A tryptophan on one of the target's strands offers its broad ring to a binder, in a site that also includes an arginine-bearing loop and a helix with two phenylalanines. The target is a DUF3303 domain-containing protein from Microvirga.

Target sequence: MAYLVRWQLVGRSGRPLDSGCIRECFPHYGDAVTAISDFLHPYPEVCRCGDEGYWQARRSAEADLVVWVWVEWLDGPAGLEEAFAASFA

Our starting design, a helical minibinder of 93 residues: SMTIKETLREQILKLASMNDEEVEKQFYKIALIMKGFGGPQMVQKFWEVVEEMAKSEDPKEREAARKAAEAVDEFPLTELFELSDEEIERLIQ

Backbone model:
């Protein structure tokens, strides 16, 4: 069972500038969230979108650059499509 | 049921026939979808769809793609994603 944490550096509009991965394998979702908390510790401005969503962080309130960080379920890329189909229709 | 990209394409296509005020509200609806279903992952799919529509032989699709790209620059997703779903829904009213 594996989760991974990805990050993306974006401009104000959300256009991507850089991307990466903190770690490929966490055994539990809570471990991945802890890793995100540690990764974002230096950021004073953090917005969390739900328990299973993603995080948006800035170096300051005035910063144009934003980091997006989120958890991906390694064995479930079809999970997003399934959740979307079940909820959006 | 429709795939994510098919749904985004349908929602973006609506922009082609809209005036500026309608475009703003429709873009907020698209942003709400992206925010609610994965955020960054949905933004990637959004750009894939916009790029495909920009190359379409259908002028309505090309116009919708142009409006979508302009809207992202005017209504930054990083600002919209900091709002609650309820706050975005009020902007759509």
């Amino acid at each position: 069972m594996a989760y991974l944490v990805r990050w993306q550096l974006v401009g104000r509009s959300g256009r991507p500038l850089d991307s990466g991965c903190i770690r490929e394998c966490f055994p539990h979702y809570g471990d991945a969230v802890t890793a995100i908390s540690d990764f974002l510790h230096p950021y004073p401005e953090v917005c969390r979108c739900g328990d299973e969503g993603y995080w948006q962080a800035r170096r300051s309130a005035e910063a144009d650059l934003v980091v997006w960080v989120w958890v991906e379920w390694l064995d479930g890329p079809a999970g997003l499509e399934e959740a979307f189909a079940a909820s959006f229709a | 049921s429709m795939t994510i990209k098919e749904t985004l394409r349908e929602q973006i296509l609506k922009l082609a026939s809209m005036n500026d005020e309608e475009v703003e509200k429709q873009f907020y609806k698209i942003a709400l979808i992206m925010k609610g279903f994965g955020g960054p992952q949905m933004v990637q799919k959004f750009w894939e769809v916009v790029e495909e529509m920009a190359k379409s032989e259908d002028p309505k699709e090309r116009e919708a793609a142009r409006k979508a790209a302009e809207a992202v620059d005017e209504f930054p997703l990083t600002e919209l994603f900091e709002l609650s779903d309820e706050e975005i829904e009020r902007l759509i009213q």

Every structure and effect here comes from a computer model of the interface, not from measurement. Each candidate makes its swaps in the incumbent, the best binder so far.

What happens if we change phenylalanine 37 to isoleucine and phenylalanine 81 to glutamine?

Prediction: The candidate scores below the start. In the binder's second helix, Ile37 keeps the target's Phe84 but loses Ser87 and Phe88. In the fifth, Gln81 hydrogen-bonds to target Tyr54 but leaves Trp68. Either loss of packing could contribute.

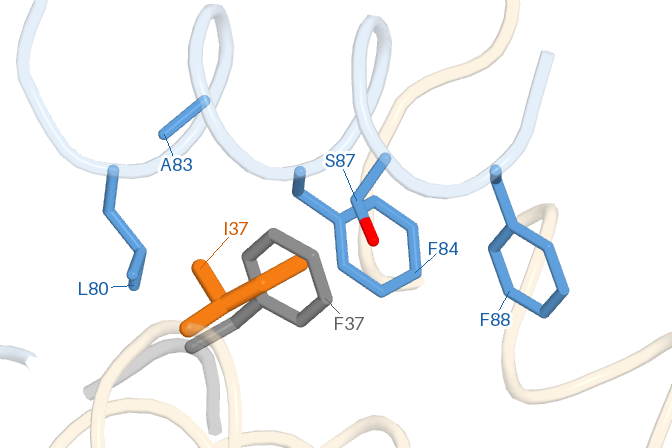
Phenylalanine 37 to isoleucine near Phe84, Ser87 and Phe88, with the old side chain gray, the new orange and target residues blue. Dashes in these pictures mark polar contacts in a single prediction; some don't hold up in repeat predictions, and the text doesn't count them.

How about isoleucine 4 to glutamine with isoleucine 33 to histidine?

Prediction: The ranking hardly moves, so the start stays. Position 4, in the first helix, lets go of target Leu80, Glu81 and Phe84, and position 33, in the second, releases Phe88. New hydrogen bonds from binder Gln41 and Trp47 may compensate.

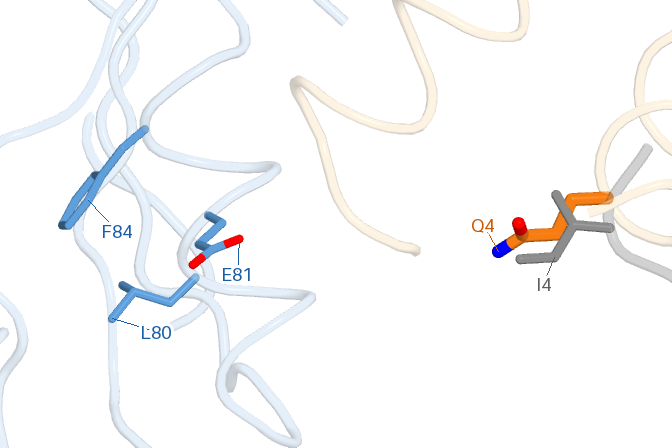
Isoleucine 4 to glutamine beside target Leu80, Glu81 and Phe84.

Suppose we change tyrosine 28 to leucine and valine 72 to alanine?

Prediction: The pair is computed to be favorable and becomes the incumbent. Neither residue at position 28, in the second helix, steadily contacts the target, and Ala72, in the fourth, only grazes the target Ser13 that valine lay against. Elsewhere, binder Ser1 and Thr7 gain target Glu82 and Ala85, while Ile4 and Phe37 shed some contacts. The benefit may be indirect, through how the helices settle.

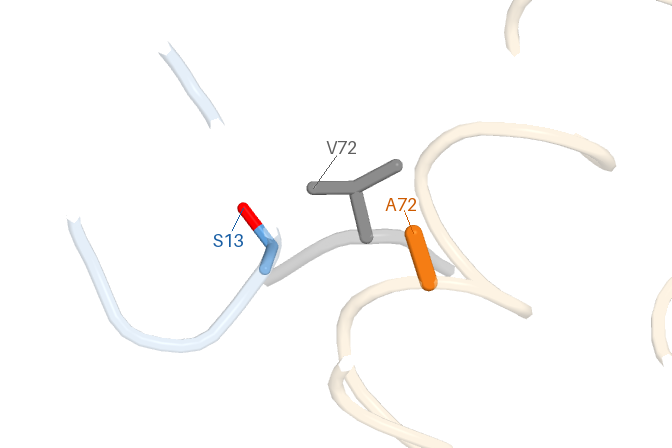
Valine 72 to alanine beside target Ser13.

What do isoleucine 33 to histidine and proline 40 to valine do together?

Prediction: Modelled binding is weaker. His33 gains a hydrogen bond to target Ser87 but loses Phe84, and binder Lys29 leaves target Phe88. Val40, in the third helix, keeps proline's target partners Tyr54, Trp68 and Trp70, so any cost there might lie in backbone shape.

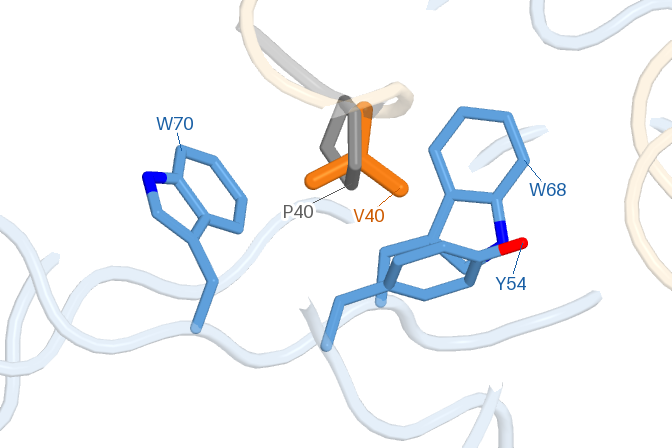
Proline 40 to valine against target Tyr54, Trp68 and Trp70.

Where would you place phenylalanine 37 to alanine with glycine 38 to methionine?

Prediction: It is about level with the incumbent, which stays. Phe37 covers target Leu80, Ala83, Phe84 and Ser87, whereas alanine reaches only Phe84. Loop position 38 goes from faint contact to nothing steady. The contacts do not explain why losing the ring costs so little.

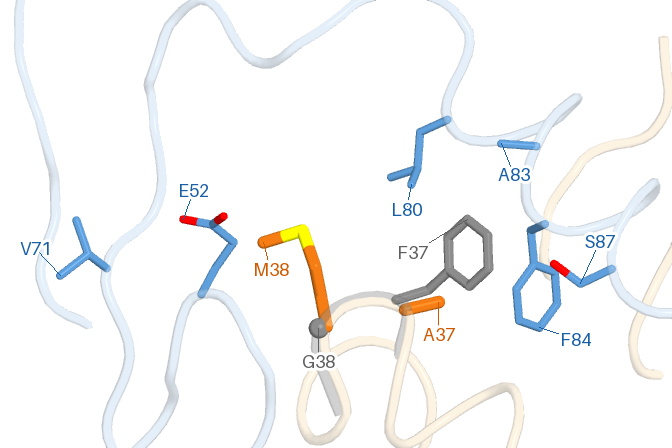
Phenylalanine 37 to alanine and glycine 38 to methionine, with target Glu52, Leu80 and Phe84.

And phenylalanine 37 to leucine with glutamate 79 to leucine?

Prediction: Little changes, and neither swap is kept. Leu37 holds target Leu80 and Phe84, while position 79, in the fifth helix, gives up its salt bridge to target Arg12. Added packing from binder Met34 and Met42 may offset that.

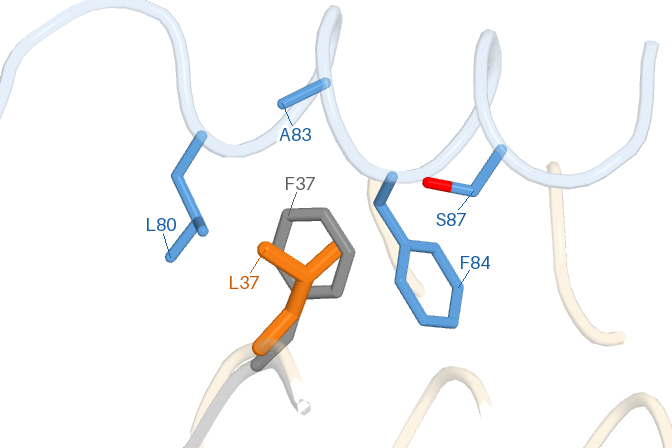
Phenylalanine 37 to leucine near target Leu80 and Phe84.

What follows from isoleucine 33 to methionine and phenylalanine 81 to tryptophan?

Prediction: A near tie leaves the incumbent in place. Met33 retains target Ser87 and Phe88 but misses Phe84, as binder Met42 now does too. The larger ring at 81 meets the same target pair, Tyr54 and Trp68.

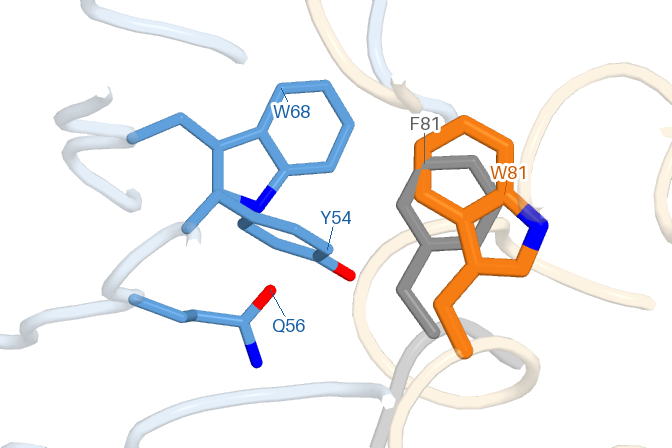
Phenylalanine 81 to tryptophan beside target Tyr54, Gln56 and Trp68.

What if we trim methionine 2 to alanine and isoleucine 30 to valine?

Prediction: Expected binding is much the same, and we keep neither. Position 2 merely brushes target Glu81 either way, and Val30, in the second helix, still reaches target Phe88 with one carbon fewer.

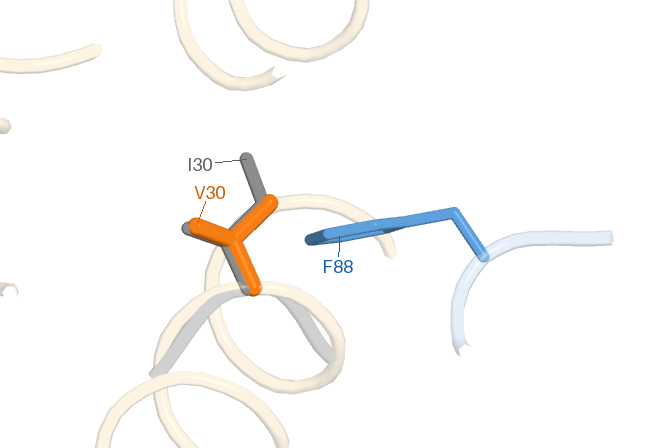
Isoleucine 30 to valine against target Phe88.

How does isoleucine 30 to methionine fare with isoleucine 33 to valine?

Prediction: It ranks alongside the incumbent without replacing it. Both positions keep target Phe88, and Val33 also retains Phe84 and Ser87. This patch seems to accept several hydrophobic shapes.

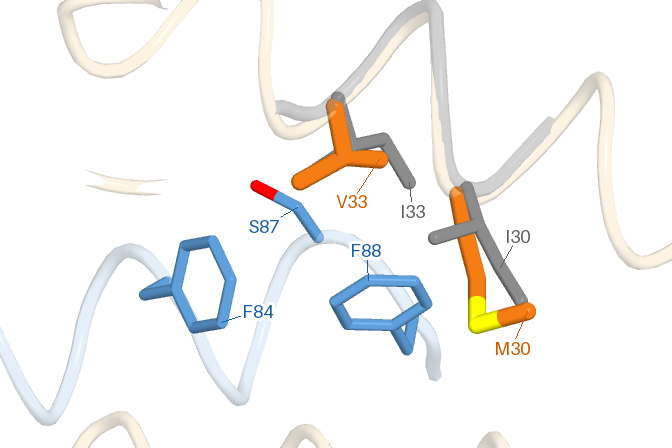
Isoleucine 30 to methionine and isoleucine 33 to valine, near target Phe84, Ser87 and Phe88.

What do you expect from glycine 39 to methionine and alanine 72 to glutamine?

Prediction: This candidate scores far below the incumbent. Loop residue Gly39 skims target Tyr54, but methionine lies against Leu80 instead. Gln72 presses on target Ser13 and hydrogen-bonds to the Arg12 backbone, while binder Ser1 and Trp47 lose contacts. Added bulk at either position may disturb the fit, or the loop may need glycine's flexibility.

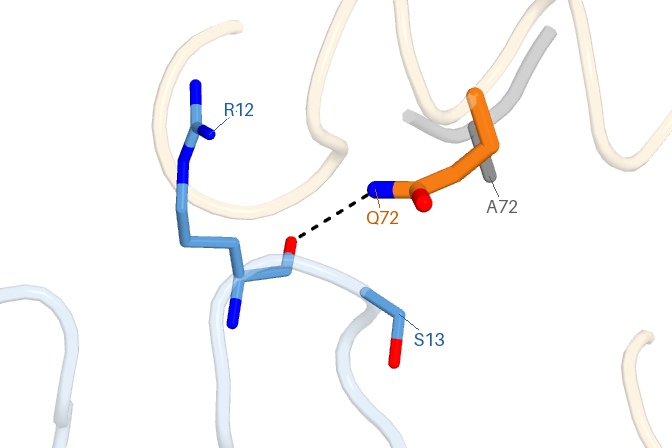
Alanine 72 to glutamine beside target Arg12 and Ser13.

What about phenylalanine 37 to tyrosine with glutamine 41 to methionine?

Prediction: The effect is roughly neutral, so the incumbent stands. Tyr37 adds hydrogen bonds to target Ser87 and the Ala83 backbone. In the third helix, Met41 loses glutamine's hydrogen bond to target Glu72 and scarcely reaches Trp70. Gain and loss may cancel.

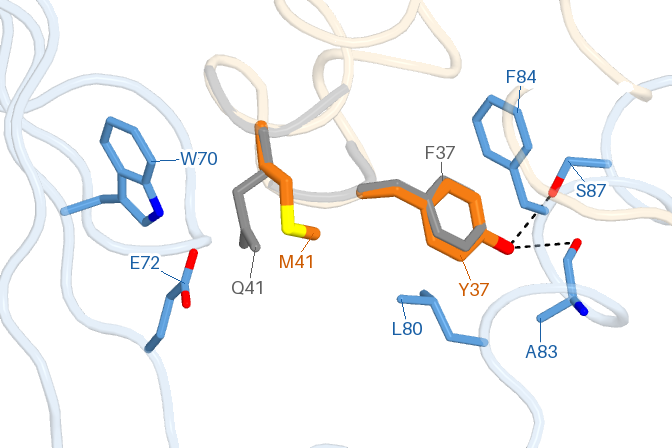
Phenylalanine 37 to tyrosine and glutamine 41 to methionine, with target Trp70, Glu72, Ala83 and Ser87.

Suppose the swaps are glycine 38 to leucine and threonine 78 to methionine?

Prediction: They are computed to be unfavorable. Leu38, like glycine, makes only glancing contact. Met78, in the fifth helix, keeps the backbone-to-backbone bond with target Arg12 and adds Arg58, but loses threonine's other hydrogen bonds, to Arg12 and Gln56. Methionine's length may suit this spot poorly, though the swaps are not separated.

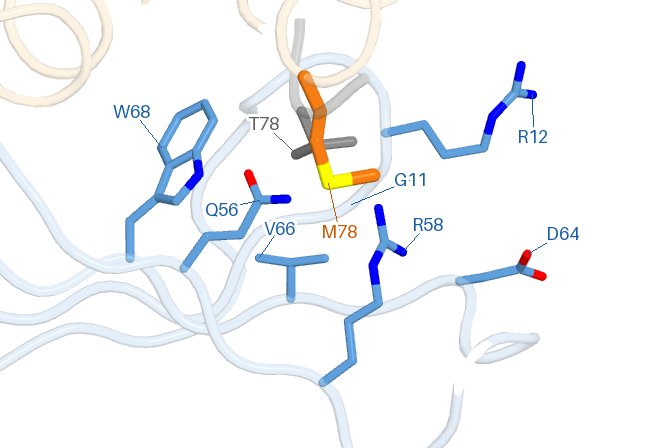
Threonine 78 to methionine among target Arg12, Gln56, Arg58 and Trp68.

Where does valine 43 to phenylalanine with phenylalanine 81 to glutamine land?

Prediction: It comes out about even and is set aside. Phe43, in the third helix, keeps target Trp68 but loses Gly14. Gln81 stays on target Tyr54 and trades Trp68 for Cys49 and Gln56. Binder Leu77 now reaches that tryptophan, perhaps making up the difference.

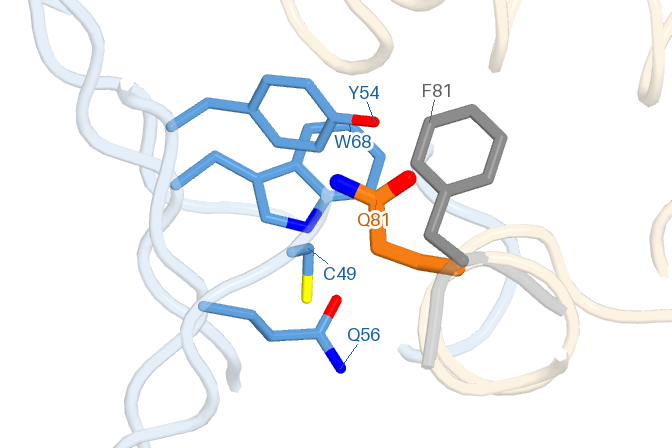
Phenylalanine 81 to glutamine near target Cys49, Tyr54, Gln56 and Trp68.

What comes of proline 76 to glutamate and glutamate 79 to tyrosine?

Prediction: Computed binding weakens. The salt bridge to target Arg12 moves from position 79 to loop position 76, Tyr79 finds no stable partner, and binder Ser1 leaves target Glu82. The relocated charge may not repay the loss of proline's rigidity.

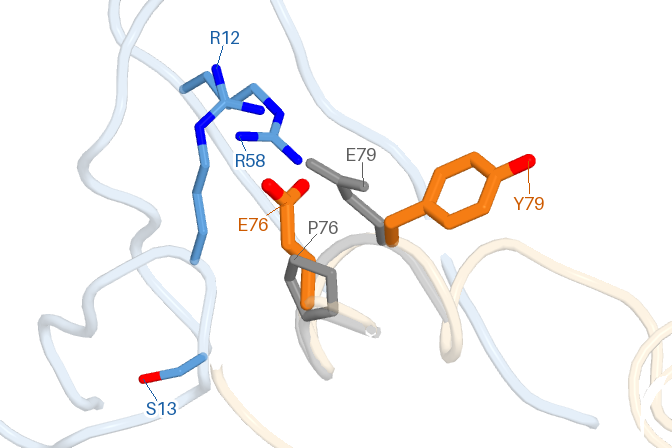
Proline 76 to glutamate and glutamate 79 to tyrosine, around target Arg12, Ser13 and Arg58.

How would you rank glutamine 41 to histidine with threonine 78 to isoleucine?

Prediction: It roughly matches the incumbent, which remains. His41 preserves glutamine's contacts with target Trp70 and Glu72. Ile78 loses the same hydrogen bonds as methionine but adds packing against target Val10. Its branched shape, like threonine's, may help it fit.

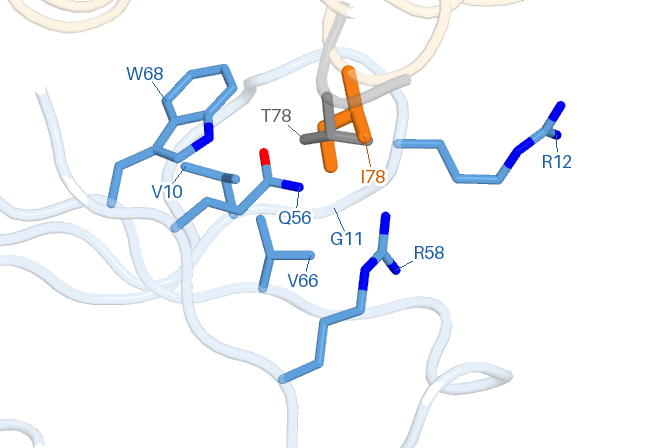
Threonine 78 to isoleucine among target Val10, Arg12, Val66 and Trp68.

And isoleucine 4 to leucine with threonine 78 to glutamate?

Prediction: Modelled binding is much weaker. Leu4 keeps target Glu81 and Phe84, although nearby binder Ser1 loses its hold. Glu78 abandons target Val66 and the hydrogen bonds to Arg12 and Gln56, bonding to the Ser13 and Gly14 backbone instead. A charge in this partly hydrophobic spot is the likelier cause.

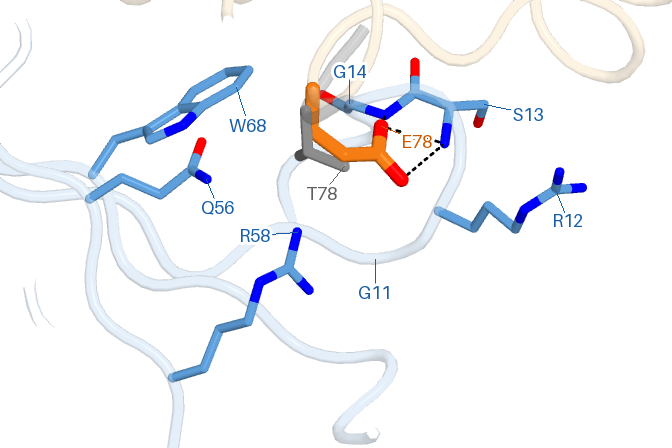
Threonine 78 to glutamate near target Arg12, Ser13, Gly14 and Trp68.

What happens with leucine 8 to methionine and glutamine 44 to serine?

Prediction: There is no appreciable shift, and neither is adopted. Met8, in the first helix, rests on target Phe84 as leucine does. Ser44, in the third, turns a faint contact with target Gln8 into a hydrogen bond, without evident reward.

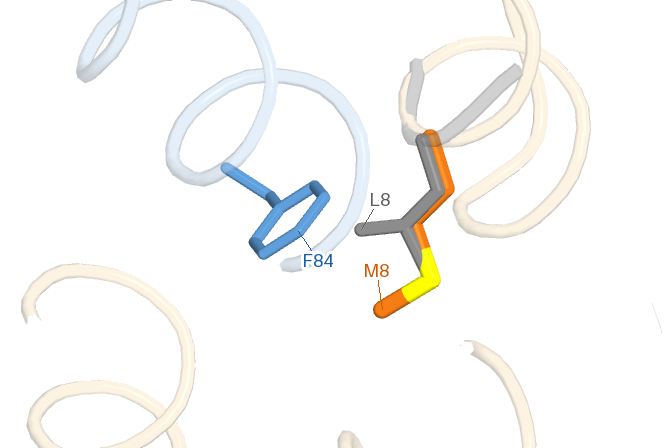
Leucine 8 to methionine against target Phe84.

What if we combine isoleucine 33 to valine and phenylalanine 81 to tryptophan?

Prediction: The combination scores above the incumbent and replaces it. Val33 keeps target Phe84, Ser87 and Phe88, and Trp81 keeps target Tyr54 and Trp68. Binder Gln44 gains a hydrogen bond while Ser1 loses one. Each swap has appeared in a neutral pair, so neither earns sole credit. A closer fit is possible, but the contacts do not settle it.

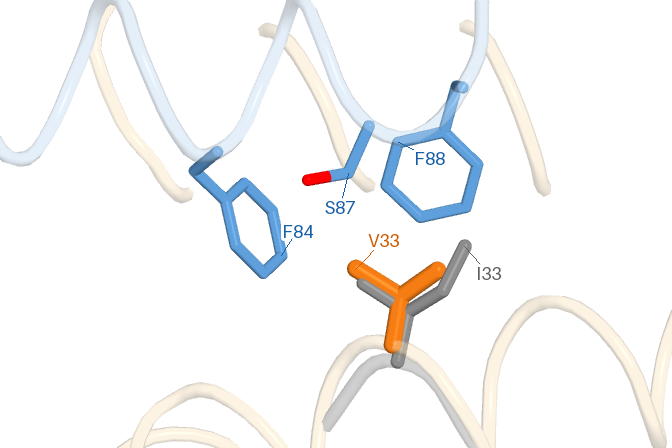
Isoleucine 33 to valine beside target Phe84, Ser87 and Phe88.

How do asparagine 19 to aspartate and phenylalanine 37 to histidine fare?

Prediction: Together they are computed to be unfavorable. Loop position 19 has no lasting target contact in either form. His37 keeps target Phe84 and hydrogen-bonds to Ser87, but loses Leu80 and Ala83. Since alanine also loses those in a neutral pair, histidine's polarity or the new charge at 19 may matter more.

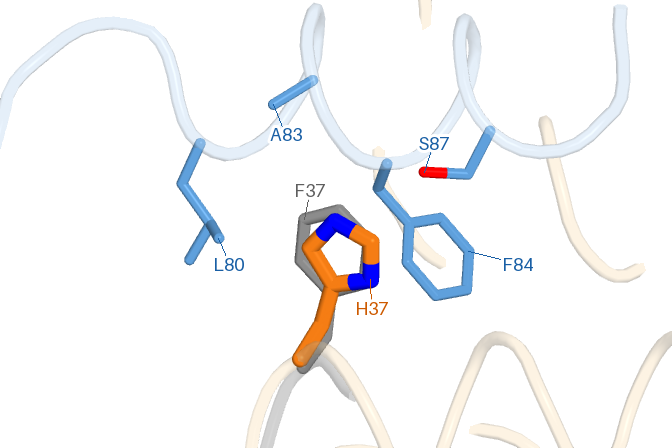
Phenylalanine 37 to histidine near target Leu80, Ala83, Phe84 and Ser87.

The best design therefore carries tyrosine 28 to leucine, isoleucine 33 to valine, valine 72 to alanine and phenylalanine 81 to tryptophan. Its predicted binding is far stronger than the start's, with a confidently modelled interface.

Its sequence: SMTIKETLREQILKLASMNDEEVEKQFLKIALVMKGFGGPQMVQKFWEVVEEMAKSEDPKEREAARKAAEAADEFPLTELWELSDEEIERLIQ

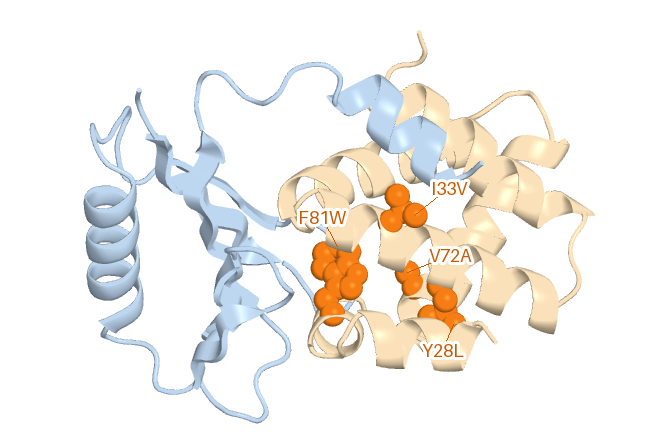
The final complex, with the target pale blue, the binder pale orange and side chains that differ from the start as orange spheres.

So what does this target want? The predictions favor hydrophobic side chains at binder positions 8, 30, 33 and 37 against the target helix bearing Phe84 and Phe88, with some freedom in size. Over the target's Tyr54 and Trp68, they favor proline at 40 and an aromatic ring at 81, best as tryptophan paired with valine at 33. At target Arg12, they favor binder Pro76, a salt bridge from Glu79, and threonine or isoleucine at 78 maintaining the backbone hydrogen bond.

They also favor keeping binder positions 39 and 72 small, with leucine at 28. Because the swaps come in pairs, the cautions are inferences: avoid bulk at 39 and 72 together, avoid glutamate at 78, and do not assume that an extra hydrogen bond makes a better design.